Side-chain changes in a minibinder against an ADP-ribose pyrophosphatase

The target was an ADP-ribose pyrophosphatase from the TACK group.

Target sequence: MELVRSEHIFSGRIFSVRRDVLRTPGGEIVRDVVEHPGAVAFLPELPDGSVVLVEQYRHAIGGKLLEAPAGTLEPGESPEECARRELVEETGYEPGDLEYLGEVFLAPGYSTERIRLYRIKVSVRGEPRPEPDEDITVIRMPFEELLARASSGEIRDAKTVALALMVAARRGLLGQRSGANLKP

Starting binder sequence: SEDDERARQIARELYEALERASEEDQVDILKAFLQRYMGNGSPREDEIFMRAMQAAIAEILRRRRQ

Predicted structure:
């Protein structure tokens, strides 16, 4: 495909929209693209191995979703700075060691939104926080409960399922075969 | 259906790659897998991919009980 022209359509608070006209072998087509500044999502891990999620109202879905904490990058903010800030704002836990796990595109069929994924070691502080906004509830659960809910389809948020898998790998919970270490 | 077959194939490819990999390589494999399959431009493909990820987690849980 080849870009023929691009036109700005809309600027919102979080994203903008551009309209691209592309040339294909079958003729010209139109693609509307949501431009997004980028985001982070992360799985906070407590010393006992449990994890911290949030349940928040998502107006676009018309209901609440159980999700890994996440947030949109602010101007001039690195993804790591964003992850540390969002953790405190949404959950009240203080960030310890951060590990970058990778990135995914959330919905590249129409959006540029790129989500950088982290695991964050946190300590038990016992410090309650007011909700960062209305309708956010902090939920603590065993990691294996997160895996069970992800596998059953109860977790409907893709970044959260991805994080569950990646952290499972980091915890050594996935199968492996190695000639040197095959079933010692 | 064709979609079901694709989801099963994707889940199998992921699980086999993870089984062969060292513990240190598994997250890199997951990153490559996510980048390759997630977001290939249609809601239908995204749904197939989500089902594949869910199936992979289910297999992890099954094997941990052994």
């Amino acid at each position: 495909m080849e870009l023929v022209r691009s036109e700005h359509i809309f600027s919102g608070r979080i994203f903008s929209v551009r309209r691209d006209v592309l040339r294909t072998p079958g003729g010209e087509i139109v693609r509307d693209v949501v431009e997004h500044p980028g985001a982070v999502a992360f799985l906070p891990e407590l010393p006992d191995g449990s994890v911290v999620l949030v349940e928040q109202y998502r107006h676009a879905i018309g209901g609440k979703l159980l999700e890994a904490p996440a947030g949109t990058l602010e101007p001039g903010e690195s993804p790591e700075e964003c992850a540390r800030r969002e953790l405190v704002e949404e959950t009240g836990y203080e960030p310890g060691d951060l590990e970058y796990l990778g990135e995914v595109f959330l919905a590249p069929g129409y959006s540029t939104e790129r989500i950088r994924l982290y695991r964050i070691k946190v300590s038990v502080r016992g410090e309650p926080r007011p909700e960062p906004d209305e309708d956010i509830t902090v939920i603590r659960m065993p990691f294996e409960e997160l895996l069970a809910r992800a596998s059953s389809g109860e977790i409907r948020d893709a970044k959260t399922v991805a994080l569950a898998l990646m952290v499972a790998a980091r915890r050594g919970l996935l199968g492996q075969r190695s000639g040197a270490n095959l079933k010692p | 259906s064709e979609d079901d077959e694709r989801a099963r194939q994707i889940a199998r490819e992921l699980y086999e790659a993870l089984e062969r990999a060292s513990e240190e390589d598994q997250v890199d494999i997951l990153k490559a897998f996510l980048q390759r399959y997630m977001g290939n431009g249609s809601p239908r493909e995204d749904e197939i991919f989500m089902r594949a990820m869910q199936a992979a987690i289910a297999e992890i849980l099954r094997r941990r009980r052994q």

All structures and binding effects described here were predicted by computation, and none was measured.

Step 1. E19Q removed a charge from the binder's first helix, where the glutamate lay against target R177. The change was predicted to be neutral and was not kept. The glutamine hydrogen-bonded to the backbone of target L174, while the salt bridge between binder R64 and target E144 disappeared, so gains and losses may have cancelled.

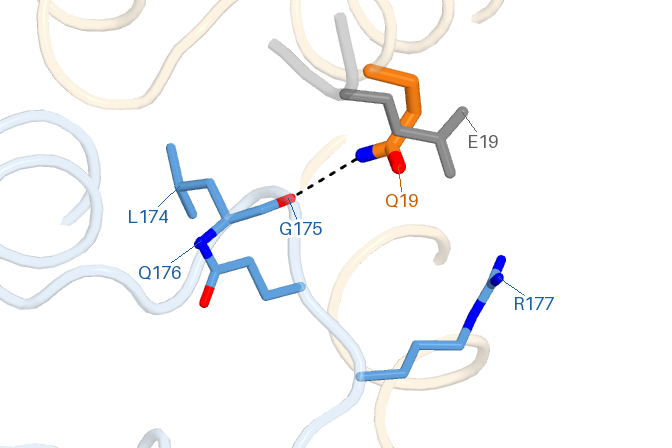
E19Q near target L174, G175, Q176 and R177, with the old side chain in gray, the new one in orange and target residues in blue. In every panel, a dashed line is a polar contact in that particular model; only those that persist from model to model count as bonds in the text.

Step 2. M38R + A58Q + L61K altered the second and third helices. Binder M38 had rested on target V104, A58 had grazed target S151, and L61 had covered target L147 and A148. The variant ranked far worse than the starting design and could not be placed confidently on the target. Putting charges against two nonpolar patches was a plausible cause, although no change was tested alone.

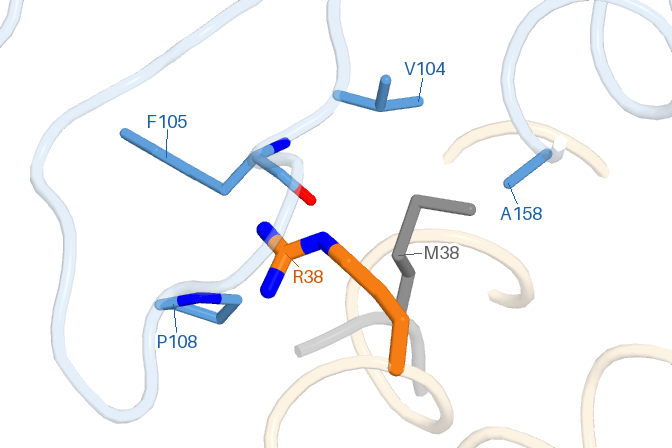
M38R with target V104, F105, P108 and A158.

Step 3. G39A added a methyl group in the binder loop after the second helix, where the glycine only brushed target P108. The predicted effect was neutral, and glycine stayed. Alanine made the same marginal contact, apparently offering the target little extra surface.

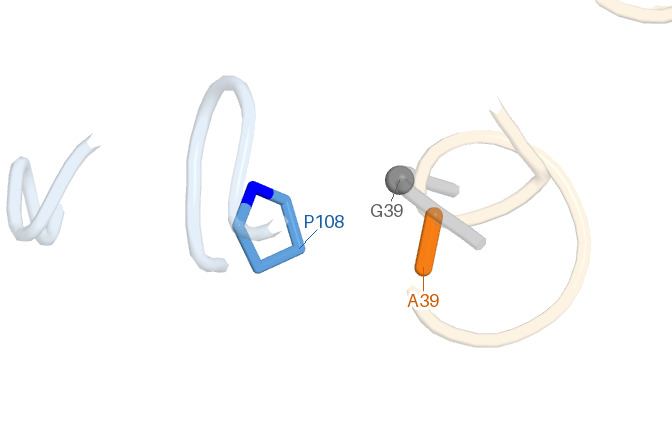
G39A beside target P108.

Step 4. Q26R replaced a second-helix glutamine that lay against target L174 and hydrogen-bonded to the backbone of target G175. The variant ranked level with the starting design and was set aside. Arginine scarcely reached either residue, which suggested that the original hydrogen bond was dispensable.

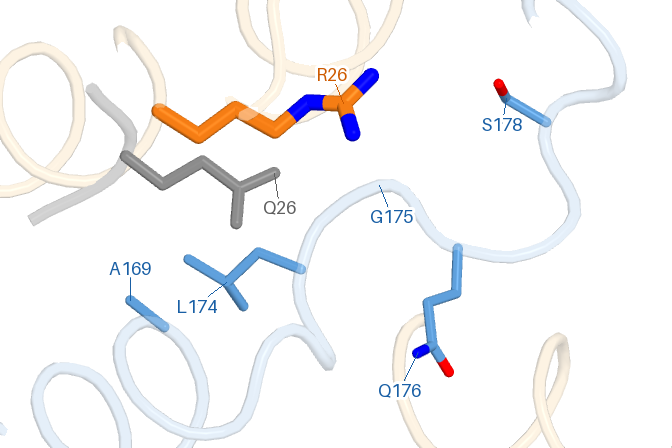
Q26R near target A169, L174, G175 and Q176.

Step 5. Q54K introduced a positive charge in the third helix, at a position in light contact with target A150, S151, G153 and I155. It was predicted to be strongly deleterious, and no reliable binding arrangement emerged. Such faint original contacts did not explain so large an effect, though the site may tolerate a charge or a longer side chain poorly.

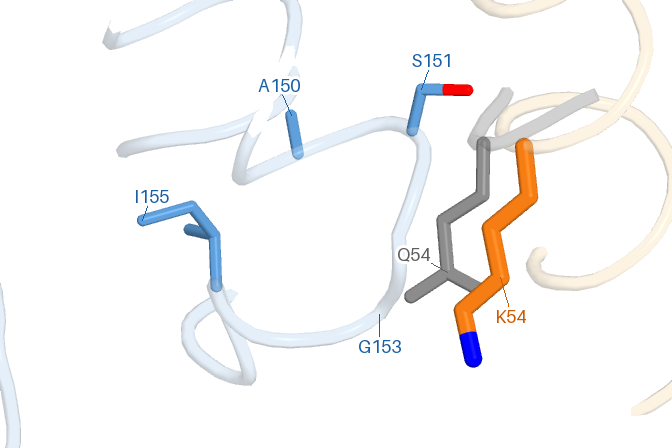
Q54K with target A150, S151, G153 and I155.

Step 6. K31L exchanged a second-helix lysine, which sat on G102 in a target strand, for leucine. This design was expected to be a much stronger binder and became the current lead. Leucine kept the G102 contact and also reached target M166, while binder V27 gained M166 and binder Q35 gained target V104. Glycine has no side chain to cover its strand, and a branched hydrocarbon probably filled the space beside the methionine without the cost of burying a charge.

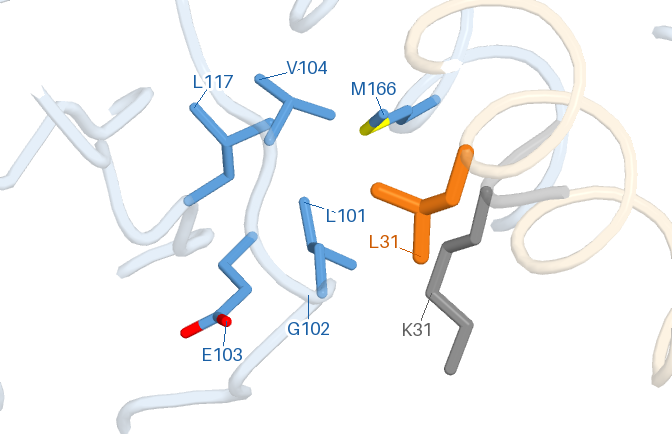
K31L with target L101, G102, V104 and M166.

Step 7. Q26M placed a nonpolar side chain where the glutamine, in the current lead, touched target A169 and L174. The variant underperformed in silico and was dropped. Methionine touched target G175 instead, and the newly gained contacts of binder V27 and Q35 were lost. Since arginine had been tolerated, this position may be better suited to a polar residue.

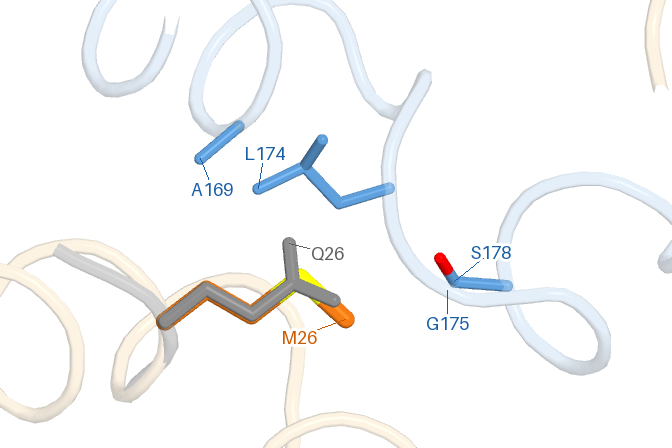
Q26M near target A169, L174 and G175.

Step 8. V27L + M38F + N40H changed two second-helix residues and one in the following loop. Binder V27 had contacted target L101, M166 and R170, while M38 had rested on target L106 and N40 on target P108. Together the changes were predicted to stabilize the complex, and all were carried forward. L27 kept the same partners, F38 spread across target V104, L106 and A158, and H40 made no lasting contact. A broad aromatic ring suited that nonpolar patch in principle, but its contribution could not be separated from the others.

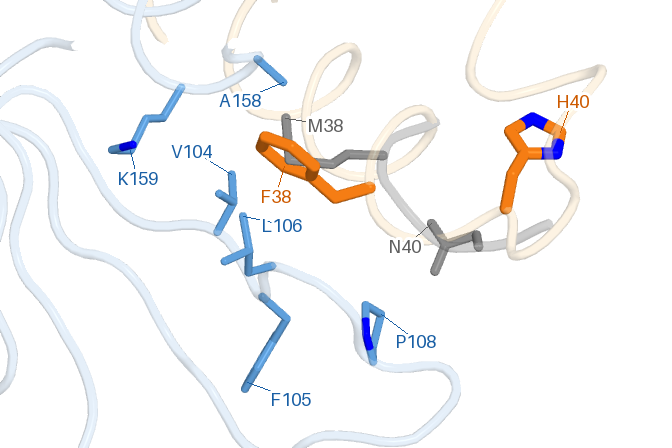
M38F + N40H with target V104, L106, P108 and A158.

Step 9. L34F + F38I + L61Y reshaped hydrophobic residues on the second and third helices. Binder L34 had touched target A162, F38 had spanned target V104, L106 and A158, and L61 had met target E144, L147 and A148. The result ranked far worse than the current lead. F34 added target L165 and M166, but I38 retained only L106 and Y61 lost L147. Shape probably mattered as well as hydrophobicity, though the responsible change remained unknown.

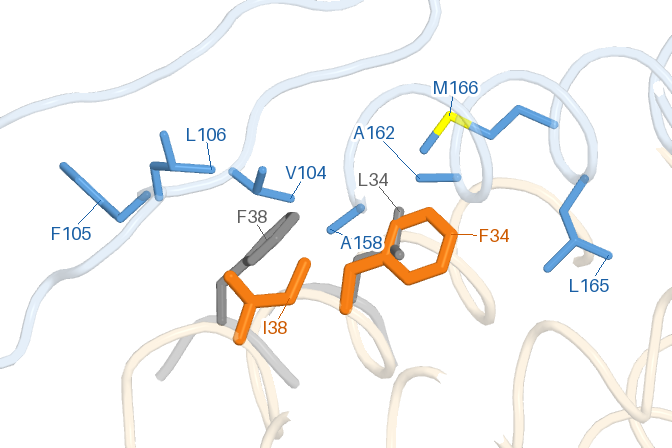
L34F + F38I with target V104, L106, A158, A162, L165 and M166.

Step 10. R64Q shortened and neutralized an arginine near the end of the third helix, which in the current lead lay against target L173. The ranking was essentially unchanged, and arginine was retained. Glutamine made only glancing contact with L173, so that packing appeared to contribute little.

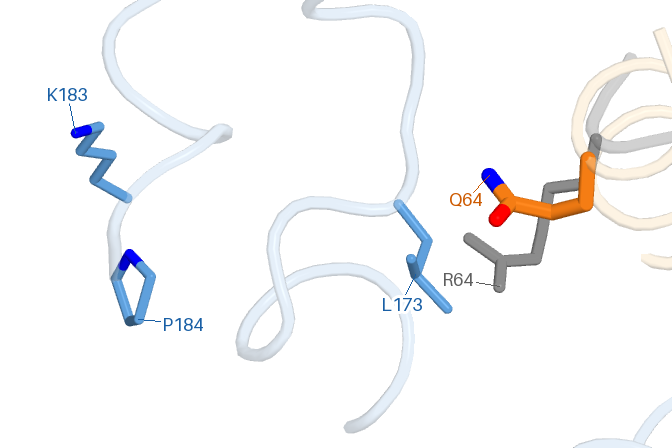
R64Q near target L173, K183 and P184.

Step 11. Q26K + L27V + F38M combined a new lysine with two reversions in the second helix. Binder Q26 had skimmed target A169 and L174, L27 had contacted target L101, M166 and R170, and F38 had covered target V104, L106 and A158. A weaker binder was expected, and the current lead stood. K26 settled against L174, but V27 traded L101 and M166 for A169, and M38 lost L106. Binder Q35 also lost its hydrogen bond to the backbone of target F105. This was consistent with a benefit from the larger residues at 27 or 38, although the lysine might have shared the blame.

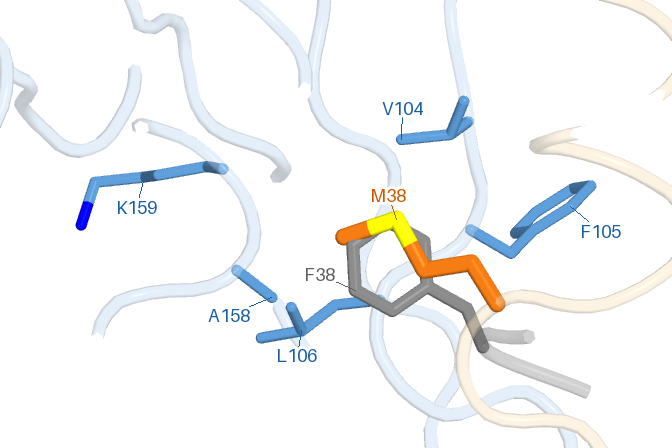
F38M with target V104, F105, L106 and A158.

Step 12. L18Y put an aromatic ring in the first helix, where leucine rested on target L174. The variant outperformed the current lead in silico and replaced it. Tyrosine kept the same partner, while binder L30 gained L174, F33 gained target L165 and L34 regained target V104, with some contacts lost elsewhere. The larger ring may have enclosed L174 more fully and shifted the second helix into a better fit.

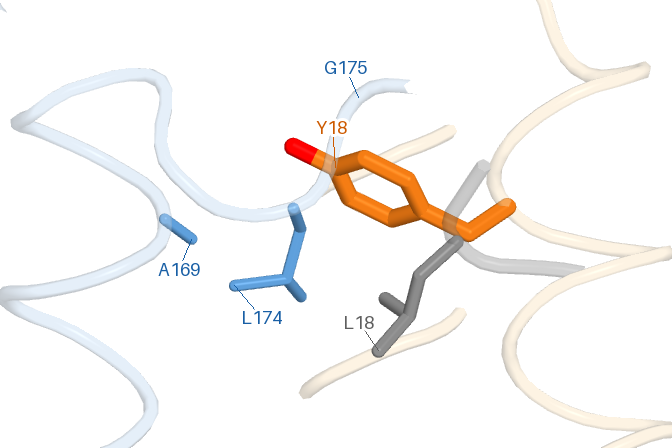
L18Y with target A169, L174 and G175.

Step 13. M50L altered a third-helix methionine that had no persistent target contact in the current lead. The change was predicted to destabilize the complex severely. Leucine reached target R156, A158 and V161, yet the contacts just gained by binder L30, F33 and L34 all vanished. A branched side chain may have disturbed the seating of the second helix where the flexible methionine had fitted.

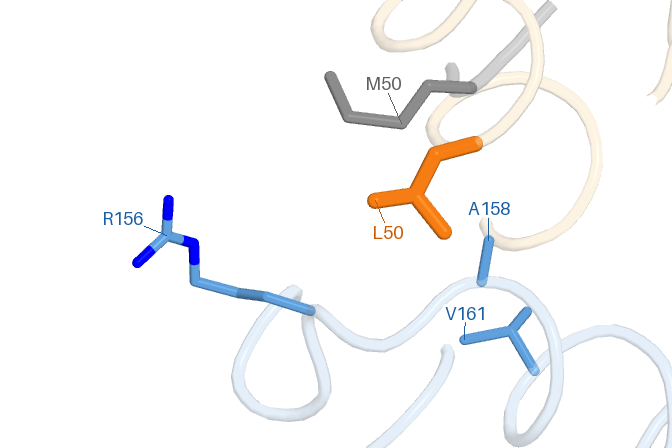
M50L with target R156, A158 and V161.

Step 14. I10L + E19R + M50L paired the same leucine with two first-helix changes. Neither I10 nor M50 had consistently touched the target, whereas binder E19 lay against target Q176. This combination also ranked far worse. L10 stayed clear of the target, R19 met target G175 and L50 met target V161. Binder F33 and L34 again lost their contacts with L165 and V104, and binder Y37 lost V161. M50L, already deleterious alone, could have accounted for the result.

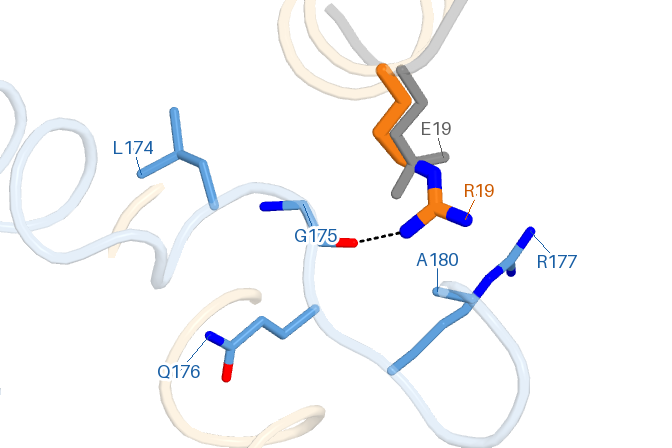
E19R near target L174, G175, Q176 and R177.

Step 15. R36K + D46L + R64Q changed one residue in the second helix and two in the third. Binder R36 and D46 had no stable target partners, but R64 now formed a salt bridge with target E144 and touched target L182. The variant was expected to be a much weaker binder. K36 and L46 remained off the interface, Q64 only brushed target L173, and binder F33, L34 and Q35 lost contacts. Breaking the salt bridge may have mattered, but R64Q had been neutral in an earlier lead, so effects of the other changes on the binder's own structure were also possible.

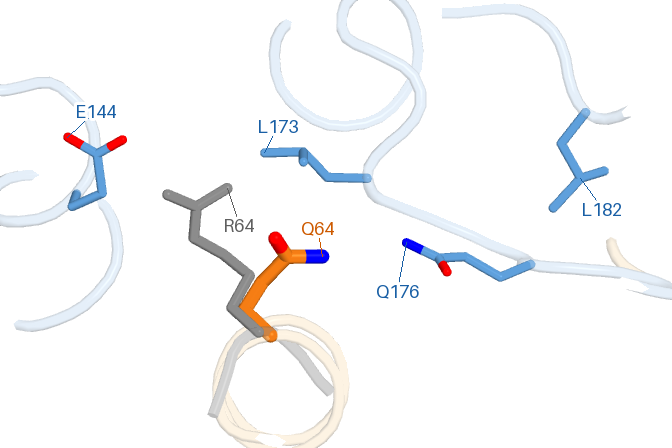
R64Q with target E144, L173, Q176 and L182.

Step 16. R63L replaced a third-helix arginine that hydrogen-bonded to the backbone of target L174 and G175. The change was predicted to be deleterious and was not adopted. Leucine made no consistent target contact. Unable to donate hydrogen bonds from its side chain, it probably left this target loop less well held.

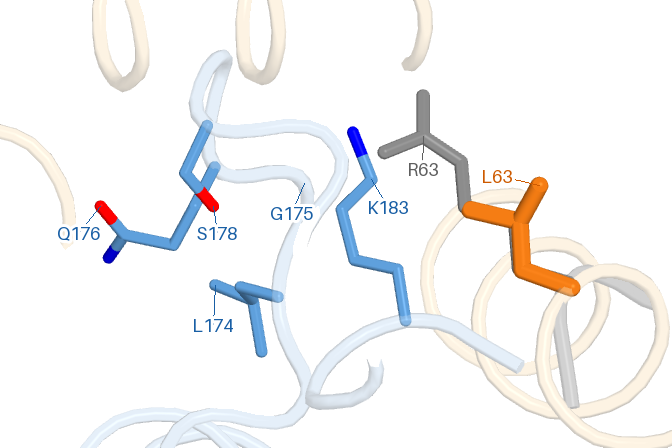
R63L near target L174, G175 and Q176.

Step 17. L30M lengthened a second-helix side chain that sat against target M166 and L174. The variant underperformed by a wide margin in silico. Methionine kept both partners and added target L165 and A169, but binder F33 lost L165, L34 lost target V104, and Q35 lost its hydrogen bond to target F105. The longer chain may have displaced the helix, giving up a good overall fit for more local contact.

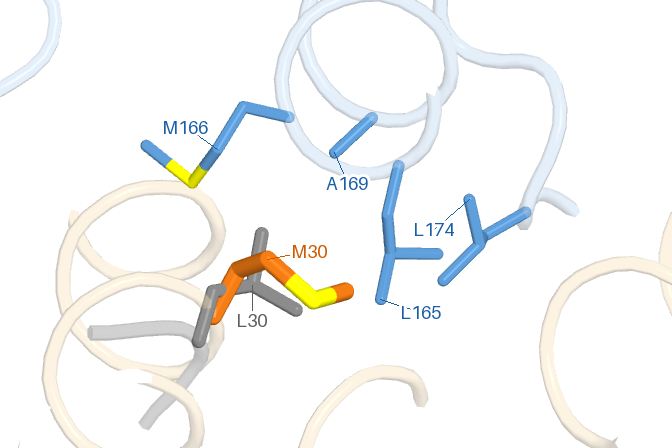
L30M with target L165, M166, A169 and L174.

The best design was the lead from step 12, which carried L18Y + V27L + K31L + M38F + N40H. It ranked far better than the starting design, and its interface was predicted with confidence.

Final binder sequence: SEDDERARQIARELYEAYERASEEDQLDILLAFLQRYFGHGSPREDEIFMRAMQAAIAEILRRRRQ

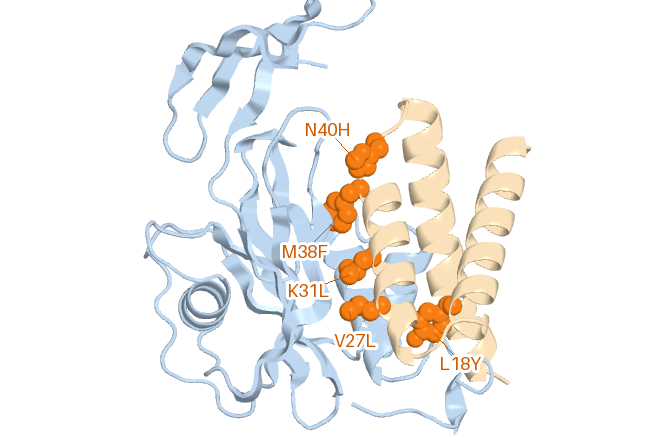
The final complex, with the target in pale blue, the binder in pale orange and the side chains that differ from the start as orange spheres.

The predictions favored a binder whose second helix presented closely fitted nonpolar residues to the target's G102–L106 stretch and A158–M166 helix. Leucine at binder position 31, against target G102 and M166, gave the largest gain from a single change, and tyrosine at 18, against target L174, also helped on its own. Leucine was preferred to methionine at 30. Binder F38 and L27 were supported only in combination, while F33, L34 and Y37 completed this face and Q35 hydrogen-bonded to the backbone of target F105.

On the binder's third helix, M53, I57, I60 and L61 covered target V161, L165, L147, A148, L173 and L174. The predictions favored arginine at 63 for hydrogen bonds to the target's L174–G175 backbone and, less certainly, at 64 for a salt bridge with target E144. They argued against lysine at binder position 54, leucine at 50 and methionine at 26, and against a combination that put charges at 38 and 61. Extra contacts at one position were a poor guide, since M50L and L30M each touched more of the target while the second helix lost contacts and the predicted binding weakened.